Designing a minibinder for a histidine phosphatase family protein

The starting design is a 70-residue minibinder that lays two helices and an acidic connecting loop against its target, a histidine phosphatase family protein from Actinomycetota. All structures and outcomes here are computed, with binding judged from predicted complexes rather than measured.

Target: MSRSAVIYLVRHSKAGERRVWTGEDIDRPLSKTGWKQSKAVAARLAKKQVTSLHSSPYVRCRQTLEPLGELLGLEVQEDKRLLEDEPFEPVLEMLTDVPDGAVLCSHGDIIPAVIQALVRRGMEVETPPDWRKASVWVLRRKGDRITKGKVWPPPTLSAKSVKNAKK

Starting binder: QPPPGSYSMTAEKFDRFMEAQKAIAAALEAELKALGGFDDDDDEAEDEFEKAYAAALAELWEAMMEEAQQ

This is the structural model for those sequences.
């Protein structure tokens, strides 16, 4: 009868080429492929009970959640606990603090560390791990514990991935 | 001899999985660089790396899960 809460942990989509970017790395945006990935992730997550969007301050992370925010009328909120090159432990606290249905977007150094720490705390992993750009970890929370996790691999960018948007 | 629990997906076994996957990623990156095709700014090269990495990771996971069941 009671339902587990679900929290989503997303690695930002593909960013533009570093070689041609002349600004600060924090401002480097998504690539064209990264935008397509973000729209596909948004289409899938829009079918879920998503309640809030939390992003690393990095532009590529915010942009990853922007299509979902537009679809659901939700603001993308920045949270420094999701930053690249920072300790991952604050994210563990964040996972207990955020509302049911929160979506968190972070980086390739943070996500594997968080998952490993959750497994050390007893989380069951239901699928082969994957933390590629645009992957989505689906984490089940009961009380203050994350009890199960599975991952959606990065979306396949095909005509089928946009089919549901016609309705 | 390890205790019976060492054949399941325990935290210790997951830690070994994490170490092995880092080694796989490093080896694949080195192989692609040696062939002159790897460039982290190149979407096509990155896609080939990610496909090879994902396949190797899935095989590693299945092997470790099968080990736990035997």
């Amino acid at each position: 009868m009671s339902r587990s809460a679900v929290i989503y942990l997303v690695r930002h989509s593909k960013a533009g080429e570093r070689r041609v970017w002349t600004g600060e790395d924090i401002d480097r945006p998504l690539s064209k492929t990264g935008w397509k990935q973000s729209k596909a992730v948004a289409a899938r997550l829009a079918k879920k009970q998503v309640t809030s969007l939390h992003s690393s301050p990095y532009v590529r992370c915010r942009q990853t959640l922007e299509p979902l925010g537009e679809l659901l009328g939700l603001e993308v909120q920045e949270d420094k606990r999701l930053l690249e090159d920072e300790p991952f432990e604050p994210v563990l606290e964040m996972l207990t603090d955020v509302p049911d249905g929160a979506v968190l977007c972070s980086h390739g150094d943070i996500i594997p560390a968080v998952i490993q720490a959750l497994v050390r705390r007893g989380m069951e992993v239901e699928t082969p791990p994957d933390w590629r750009k645009a992957s989505v970890w689906v984490l089940r929370r009961k009380g203050d514990r994350i009890t199960k996790g599975k991952v959606w691999p990065p979306p396949t960018l095909s005509a089928k991935s946009v089919k549901n948007a016609k309705k | 001899q390890p205790p019976p629990g060492s054949y399941s997906m325990t935290a210790e076994k997951f830690d070994r999985f994490m170490e092995a996957q880092k080694a796989i990623a490093a080896a694949l990156e080195a192989e692609l660089k040696a062939l002159g095709g790897f460039d982290d700014d190149d979407d096509e090269a990155e896609d080939e790396f990610e496909k090879a990495y994902a396949a190797a990771l899935a095989e590693l996971w299945e092997a470790m899960m099968e080990e736990a069941q035997q």

On binder helix 1, F14, F17 and M18 cover a largely nonpolar target patch including P112, I115, V119, P129 and W131, while D15 pairs with target R120. On helix 2, W61 rests against target V125 and T127 to P129. Acidic residues in the loop and helix 2 meet target K14, R18 and K133. Each round alters the binder's parent sequence, the best so far, which stays in place unless a variant improves on it.

Problem: What follows from F14M in helix 1 and D41A in the loop?

Solution: Predicted binding is reduced. Methionine keeps the ring's contacts with target Q116 and V119 but misses I115 and P129. Alanine gives up hydrogen bonds to the backbone of target R18 and R19. Either loss could matter.

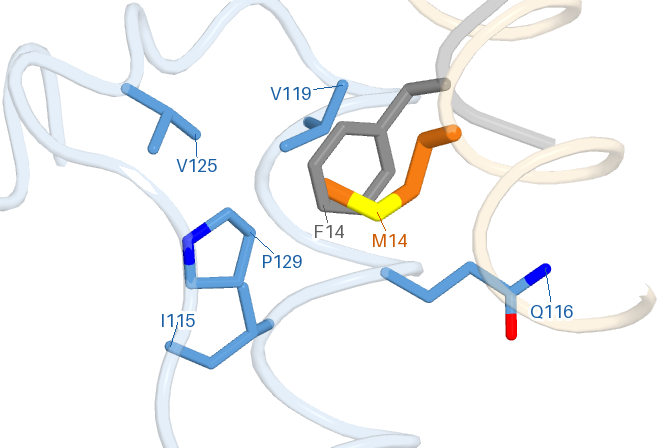
F14M near target I115, Q116, V119 and P129, with the old side chain gray, the new one orange and target residues blue. Dashes in these pictures mark polar contacts in a single prediction; the text follows the consensus of the predictions, so the two can differ.

Problem: How does P4E, near the N-terminus, fare?

Solution: Predicted binding is essentially unchanged. Neither residue makes lasting contact with the target, so the new charge has no evident partner.

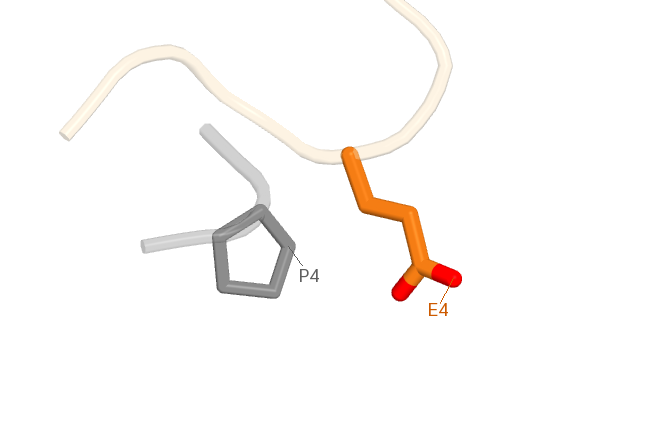
P4E, with the old binder laid onto the new pose and no target residue close enough to draw.

Problem: What happens with A11H and F14Y in helix 1?

Solution: The pair is disfavored by the calculation. Histidine adds hydrogen bonds to the backbone of target V119 and R120, but tyrosine, like methionine, loses I115 and P129. Its hydroxyl may suit this nonpolar patch poorly, though neither change is tested alone.

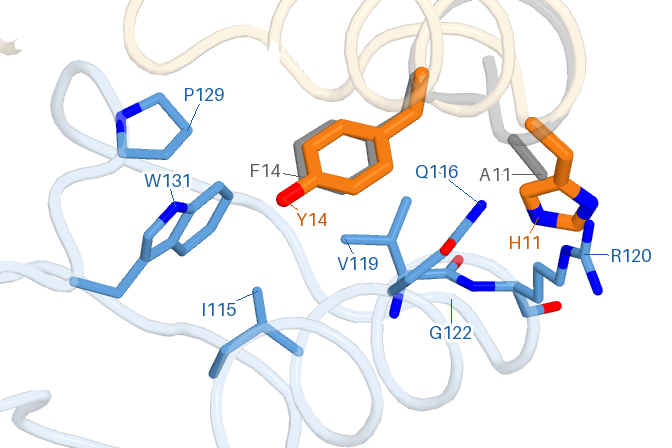
F14Y and A11H beside target I115, Q116, V119, R120 and P129.

Problem: How do A11P in helix 1 and A58K in helix 2 compare with the parent sequence?

Solution: Predicted binding is improved, and both are carried forward. Proline only grazes target R120, which alanine packed against, and lysine brushes P128. Binder Q21 gains a hydrogen bond to target W131. That bond may help, but the contacts do not single out either change.

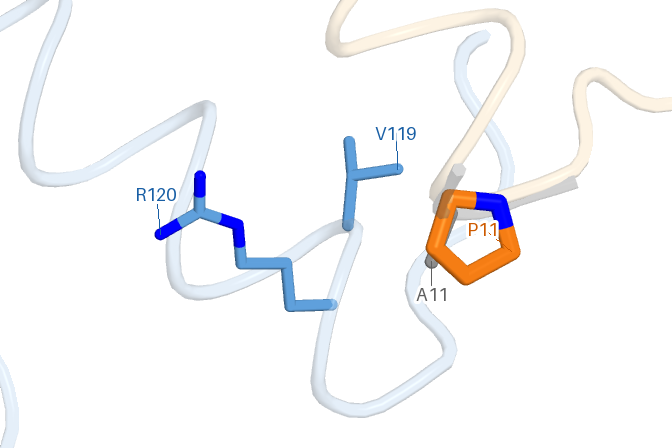
A11P beside target V119 and R120.

Problem: What does L57V in helix 2 do?

Solution: The calculation finds little difference, although the pose shifts. Leucine skims target P129 and W131, and the shorter valine only P129, suggesting a peripheral position.

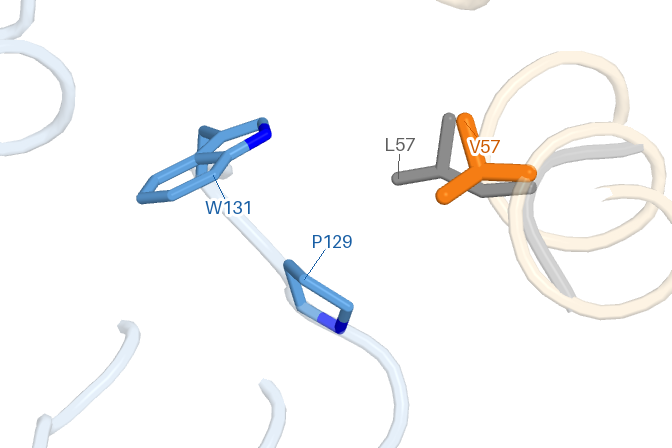
L57V near target P129 and W131.

Problem: What comes of E46V and Y53F in helix 2?

Solution: This pair is computed to be favorable and joins the parent sequence. Valine leaves target K14 and lightly touches K133, while the ring at 53 still just reaches W131. The binder shifts, bringing D41 against target R19 and D43 against E17, and E50 loses its salt bridge to K14. These contacts do not readily explain the gain.

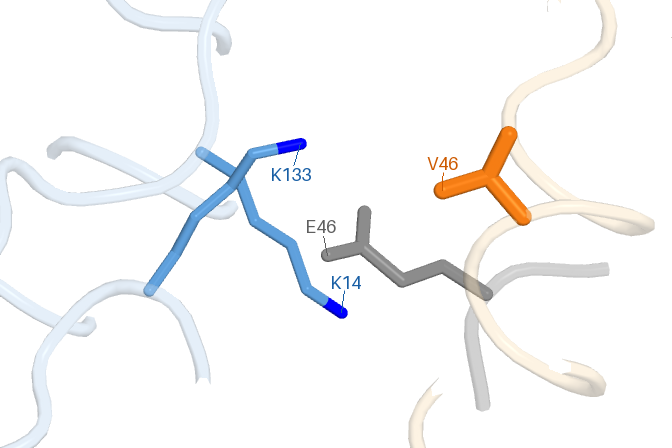
E46V near target K14 and K133.

Problem: How do D15S in helix 1 and E50D in helix 2 fare?

Solution: The calculation disfavors them. Serine loses the hydrogen bond to target Q116 and the salt bridge to R120. Aspartate stays against target R132 but drops the bridge to R11, and the pose moves. Both side chains may be too short for their former partners.

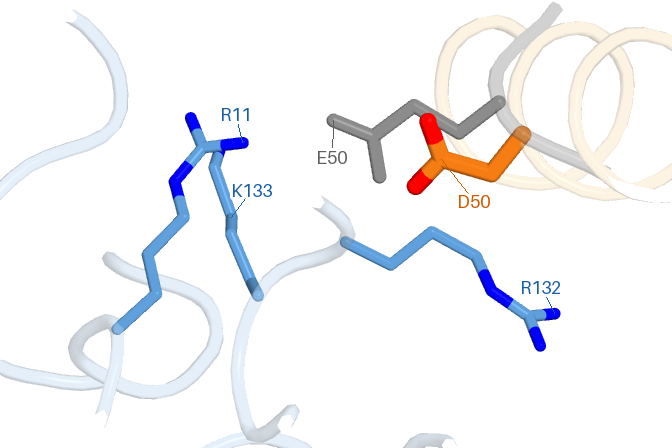
E50D near target R11, R132 and K133.

Problem: What is the effect of D43E, early in helix 2?

Solution: Predicted binding improves, and E43 is kept. Aspartate sat near the like charge of target E17. Glutamate makes a backbone hydrogen bond with E17 and salt bridges to target R18, R28 and K133, while binder D47 also pairs with K133. One extra methylene appears to bring the charge within reach of this basic cluster.

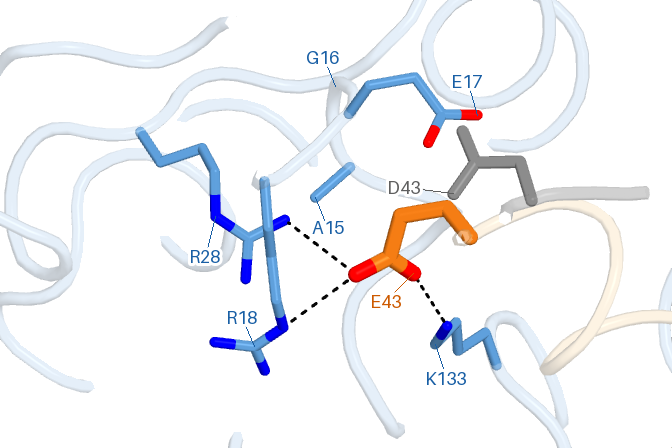
D43E among target E17, R18, R28 and K133.

Problem: What happens with the loop changes S6Q and D41A?

Solution: Predicted binding stays about level. Position 6 has no steady partner before or after. In this parent sequence D41 only brushes target E17, R18 and R19, as alanine does, so there seems little to lose.

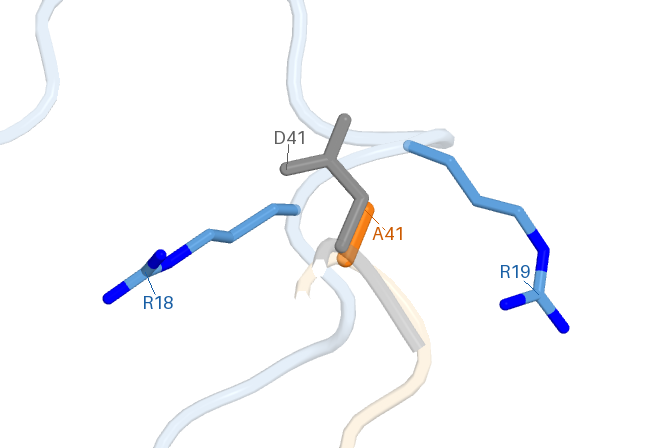
D41A beside target R18 and R19.

Problem: How do S8L and D39E, both in loops, turn out?

Solution: They are computed to be roughly neutral. Leucine loses serine's contact with target E124, and either acid at 39 barely reaches R19. Binder E43 also loses its salt bridges without a clear penalty, so those bridges may not be its whole contribution.

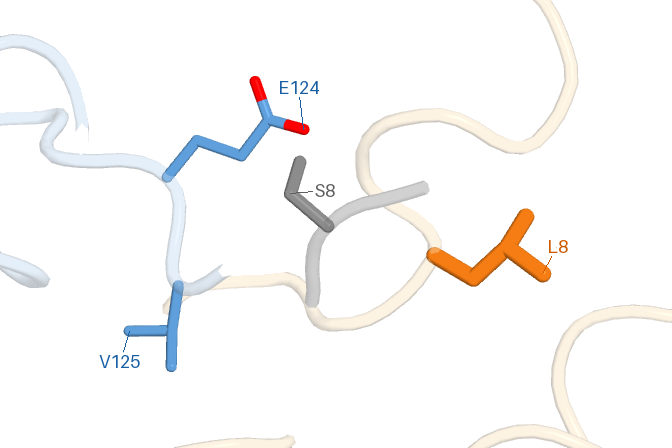
S8L near target E124 and V125.

Problem: What follows from F17N in helix 1 and D41N in the loop?

Solution: Predicted binding is sharply reduced. N17 makes only slight contact with target P129, where the ring packed. The binder shifts, N41 drifts toward target K32 and T33, and E43 leaves E17. Since position 41 tolerated alanine in this parent sequence, the lost ring is the likelier cause.

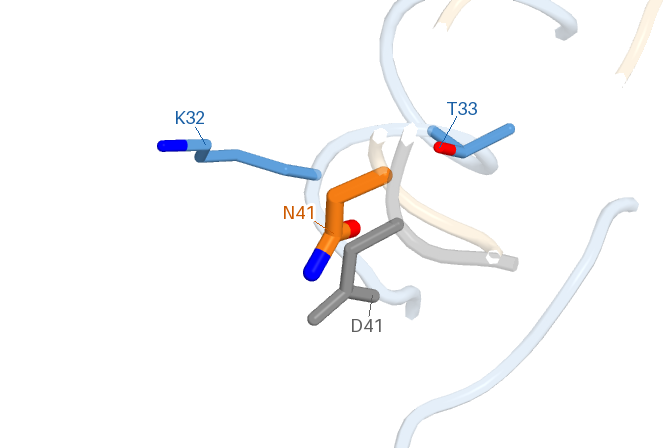
D41N near target K32 and T33, with the old binder laid onto the new pose.

Problem: What does A54E in helix 2 do?

Solution: It is strongly disfavored by the calculation. Alanine packs against target R132, but glutamate ends up at P153 in a shifted pose, and binder E43 parts from target E17. Despite the nearby positive charge, there is probably too little room for a long side chain.

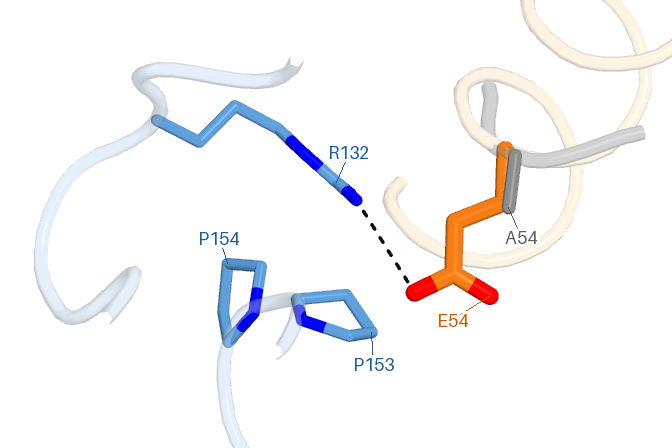
A54E near target R132, P153 and P154, with the old binder laid onto the new pose.

Problem: How do D42N in the loop and E50Q in helix 2 fare?

Solution: These amides are computed to be unfavorable. Position 42 loses its salt bridge to target R19, and position 50 trades its bridge to R11 for packing on R132. Binder E43 also loses R18 and R28. Removing negative charge plausibly hurts on this basic surface.

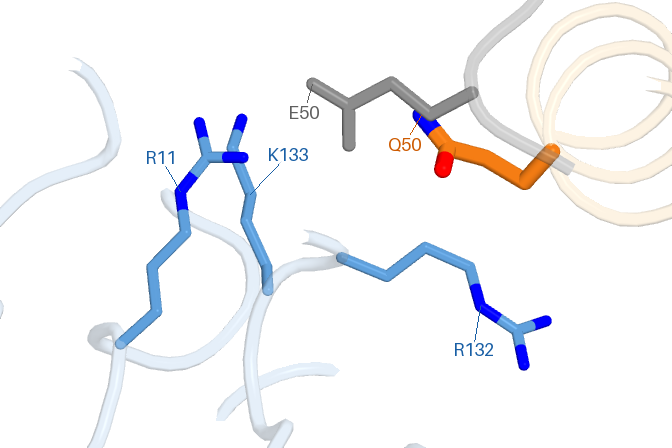
E50Q near target R11, R132 and K133.

Problem: What comes of P11E in helix 1 and A54R in helix 2?

Solution: Predicted binding falls steeply. The complex cannot be placed reliably, so the new contacts are unknown. Arginine would bring bulk and like charge to target R132, consistent with crowding at 54, but P11E may contribute too.

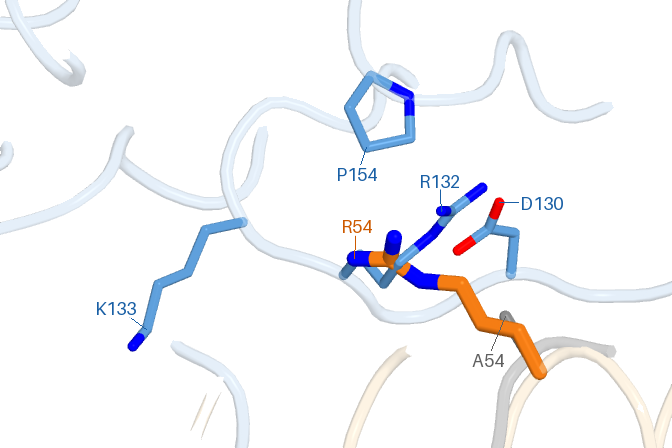
A54R near target D130, R132 and K133, with the variant laid onto the earlier design's pose.

Problem: What happens with M18I in helix 1 and E43Q in helix 2?

Solution: Predicted binding is reduced. Branched isoleucine keeps target Q116 but misses P112 and W131, which the longer methionine reaches. Neutral glutamine loses the salt bridges and backbone hydrogen bond of E43. Both could play a part.

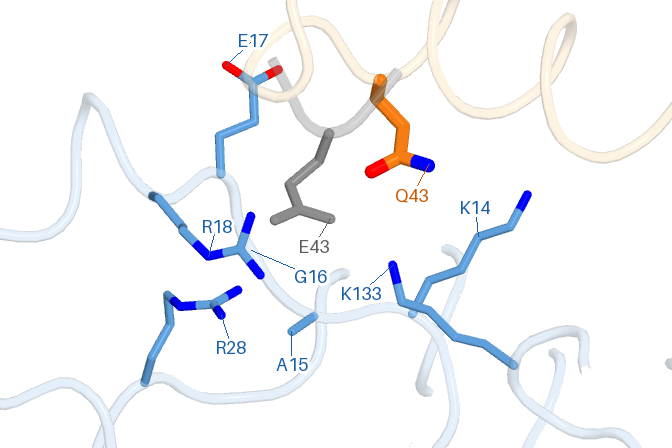
E43Q among target K14, E17, R18, R28 and K133.

Problem: What is the effect of D42S in the loop?

Solution: The calculation shows no real preference. Serine gives up the salt bridge to target R19 but also removes a like charge near E17, and the two may cancel. This hints that E50Q mattered more than D42N in their shared round.

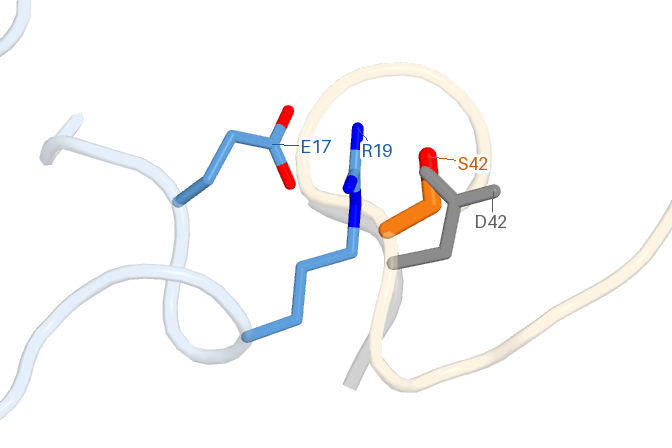
D42S beside target E17 and R19.

Problem: How do F17A in helix 1 and E43H in helix 2 turn out?

Solution: They are computed to be highly unfavorable. Alanine no longer reaches target P129, and histidine hydrogen-bonds to E17 but forms no salt bridges. The pose shifts, and binder F14 loses target I115. Both rounds replacing F17 fare very poorly, though each includes another change.

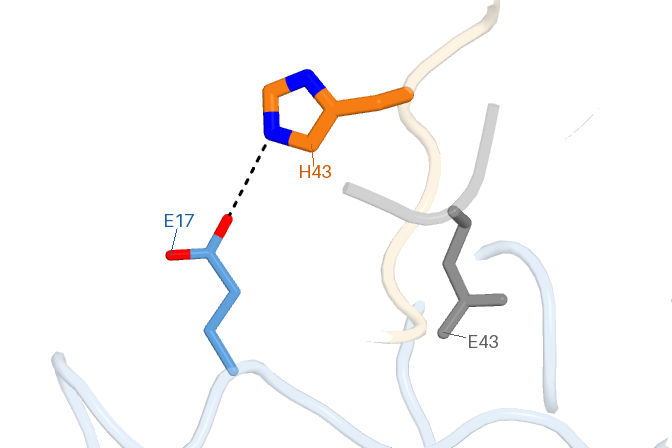
E43H beside target E17, with the old binder laid onto the new pose.

The best design carries A11P, D43E, E46V, Y53F and A58K. Its predicted binding is far better than at the start, and its interface is modelled with confidence.

Final binder: QPPPGSYSMTPEKFDRFMEAQKAIAAALEAELKALGGFDDDDEEAVDEFEKAFAAALKELWEAMMEEAQQ

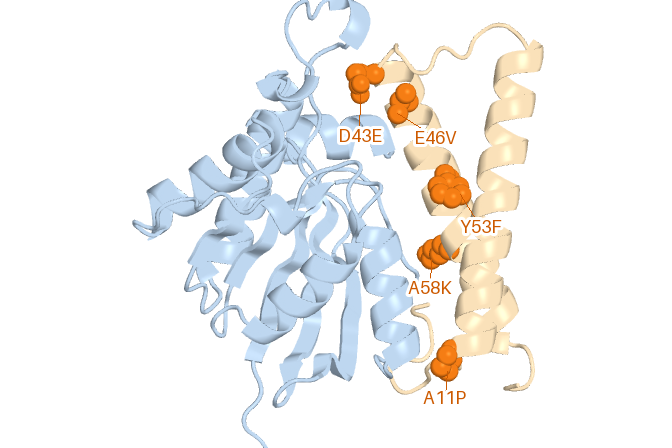
The final complex, with the target pale blue, the binder pale orange and side chains that differ from the start as orange spheres.

For this target, the predictions favor a nonpolar core on the binder: phenylalanines at 14 and 17, methionine at 18 and the never-varied W61, together covering target P112, I115, V119, V125, P129 and W131. Around it they favor acids that reach basic target residues, with D15 at R120, E50 at R11, and glutamate at 43 facing R18, R28 and K133. Only the single changes at 43 and 54 isolate a gain or loss, and the latter argues for a small side chain against target R132. Binder positions 4, 6, 8, 39, 42 and 57 appear tolerant. The predictions discourage bulk at 54, replacing the core residues, and shortening or neutralizing the acids at 15, 43 and 50.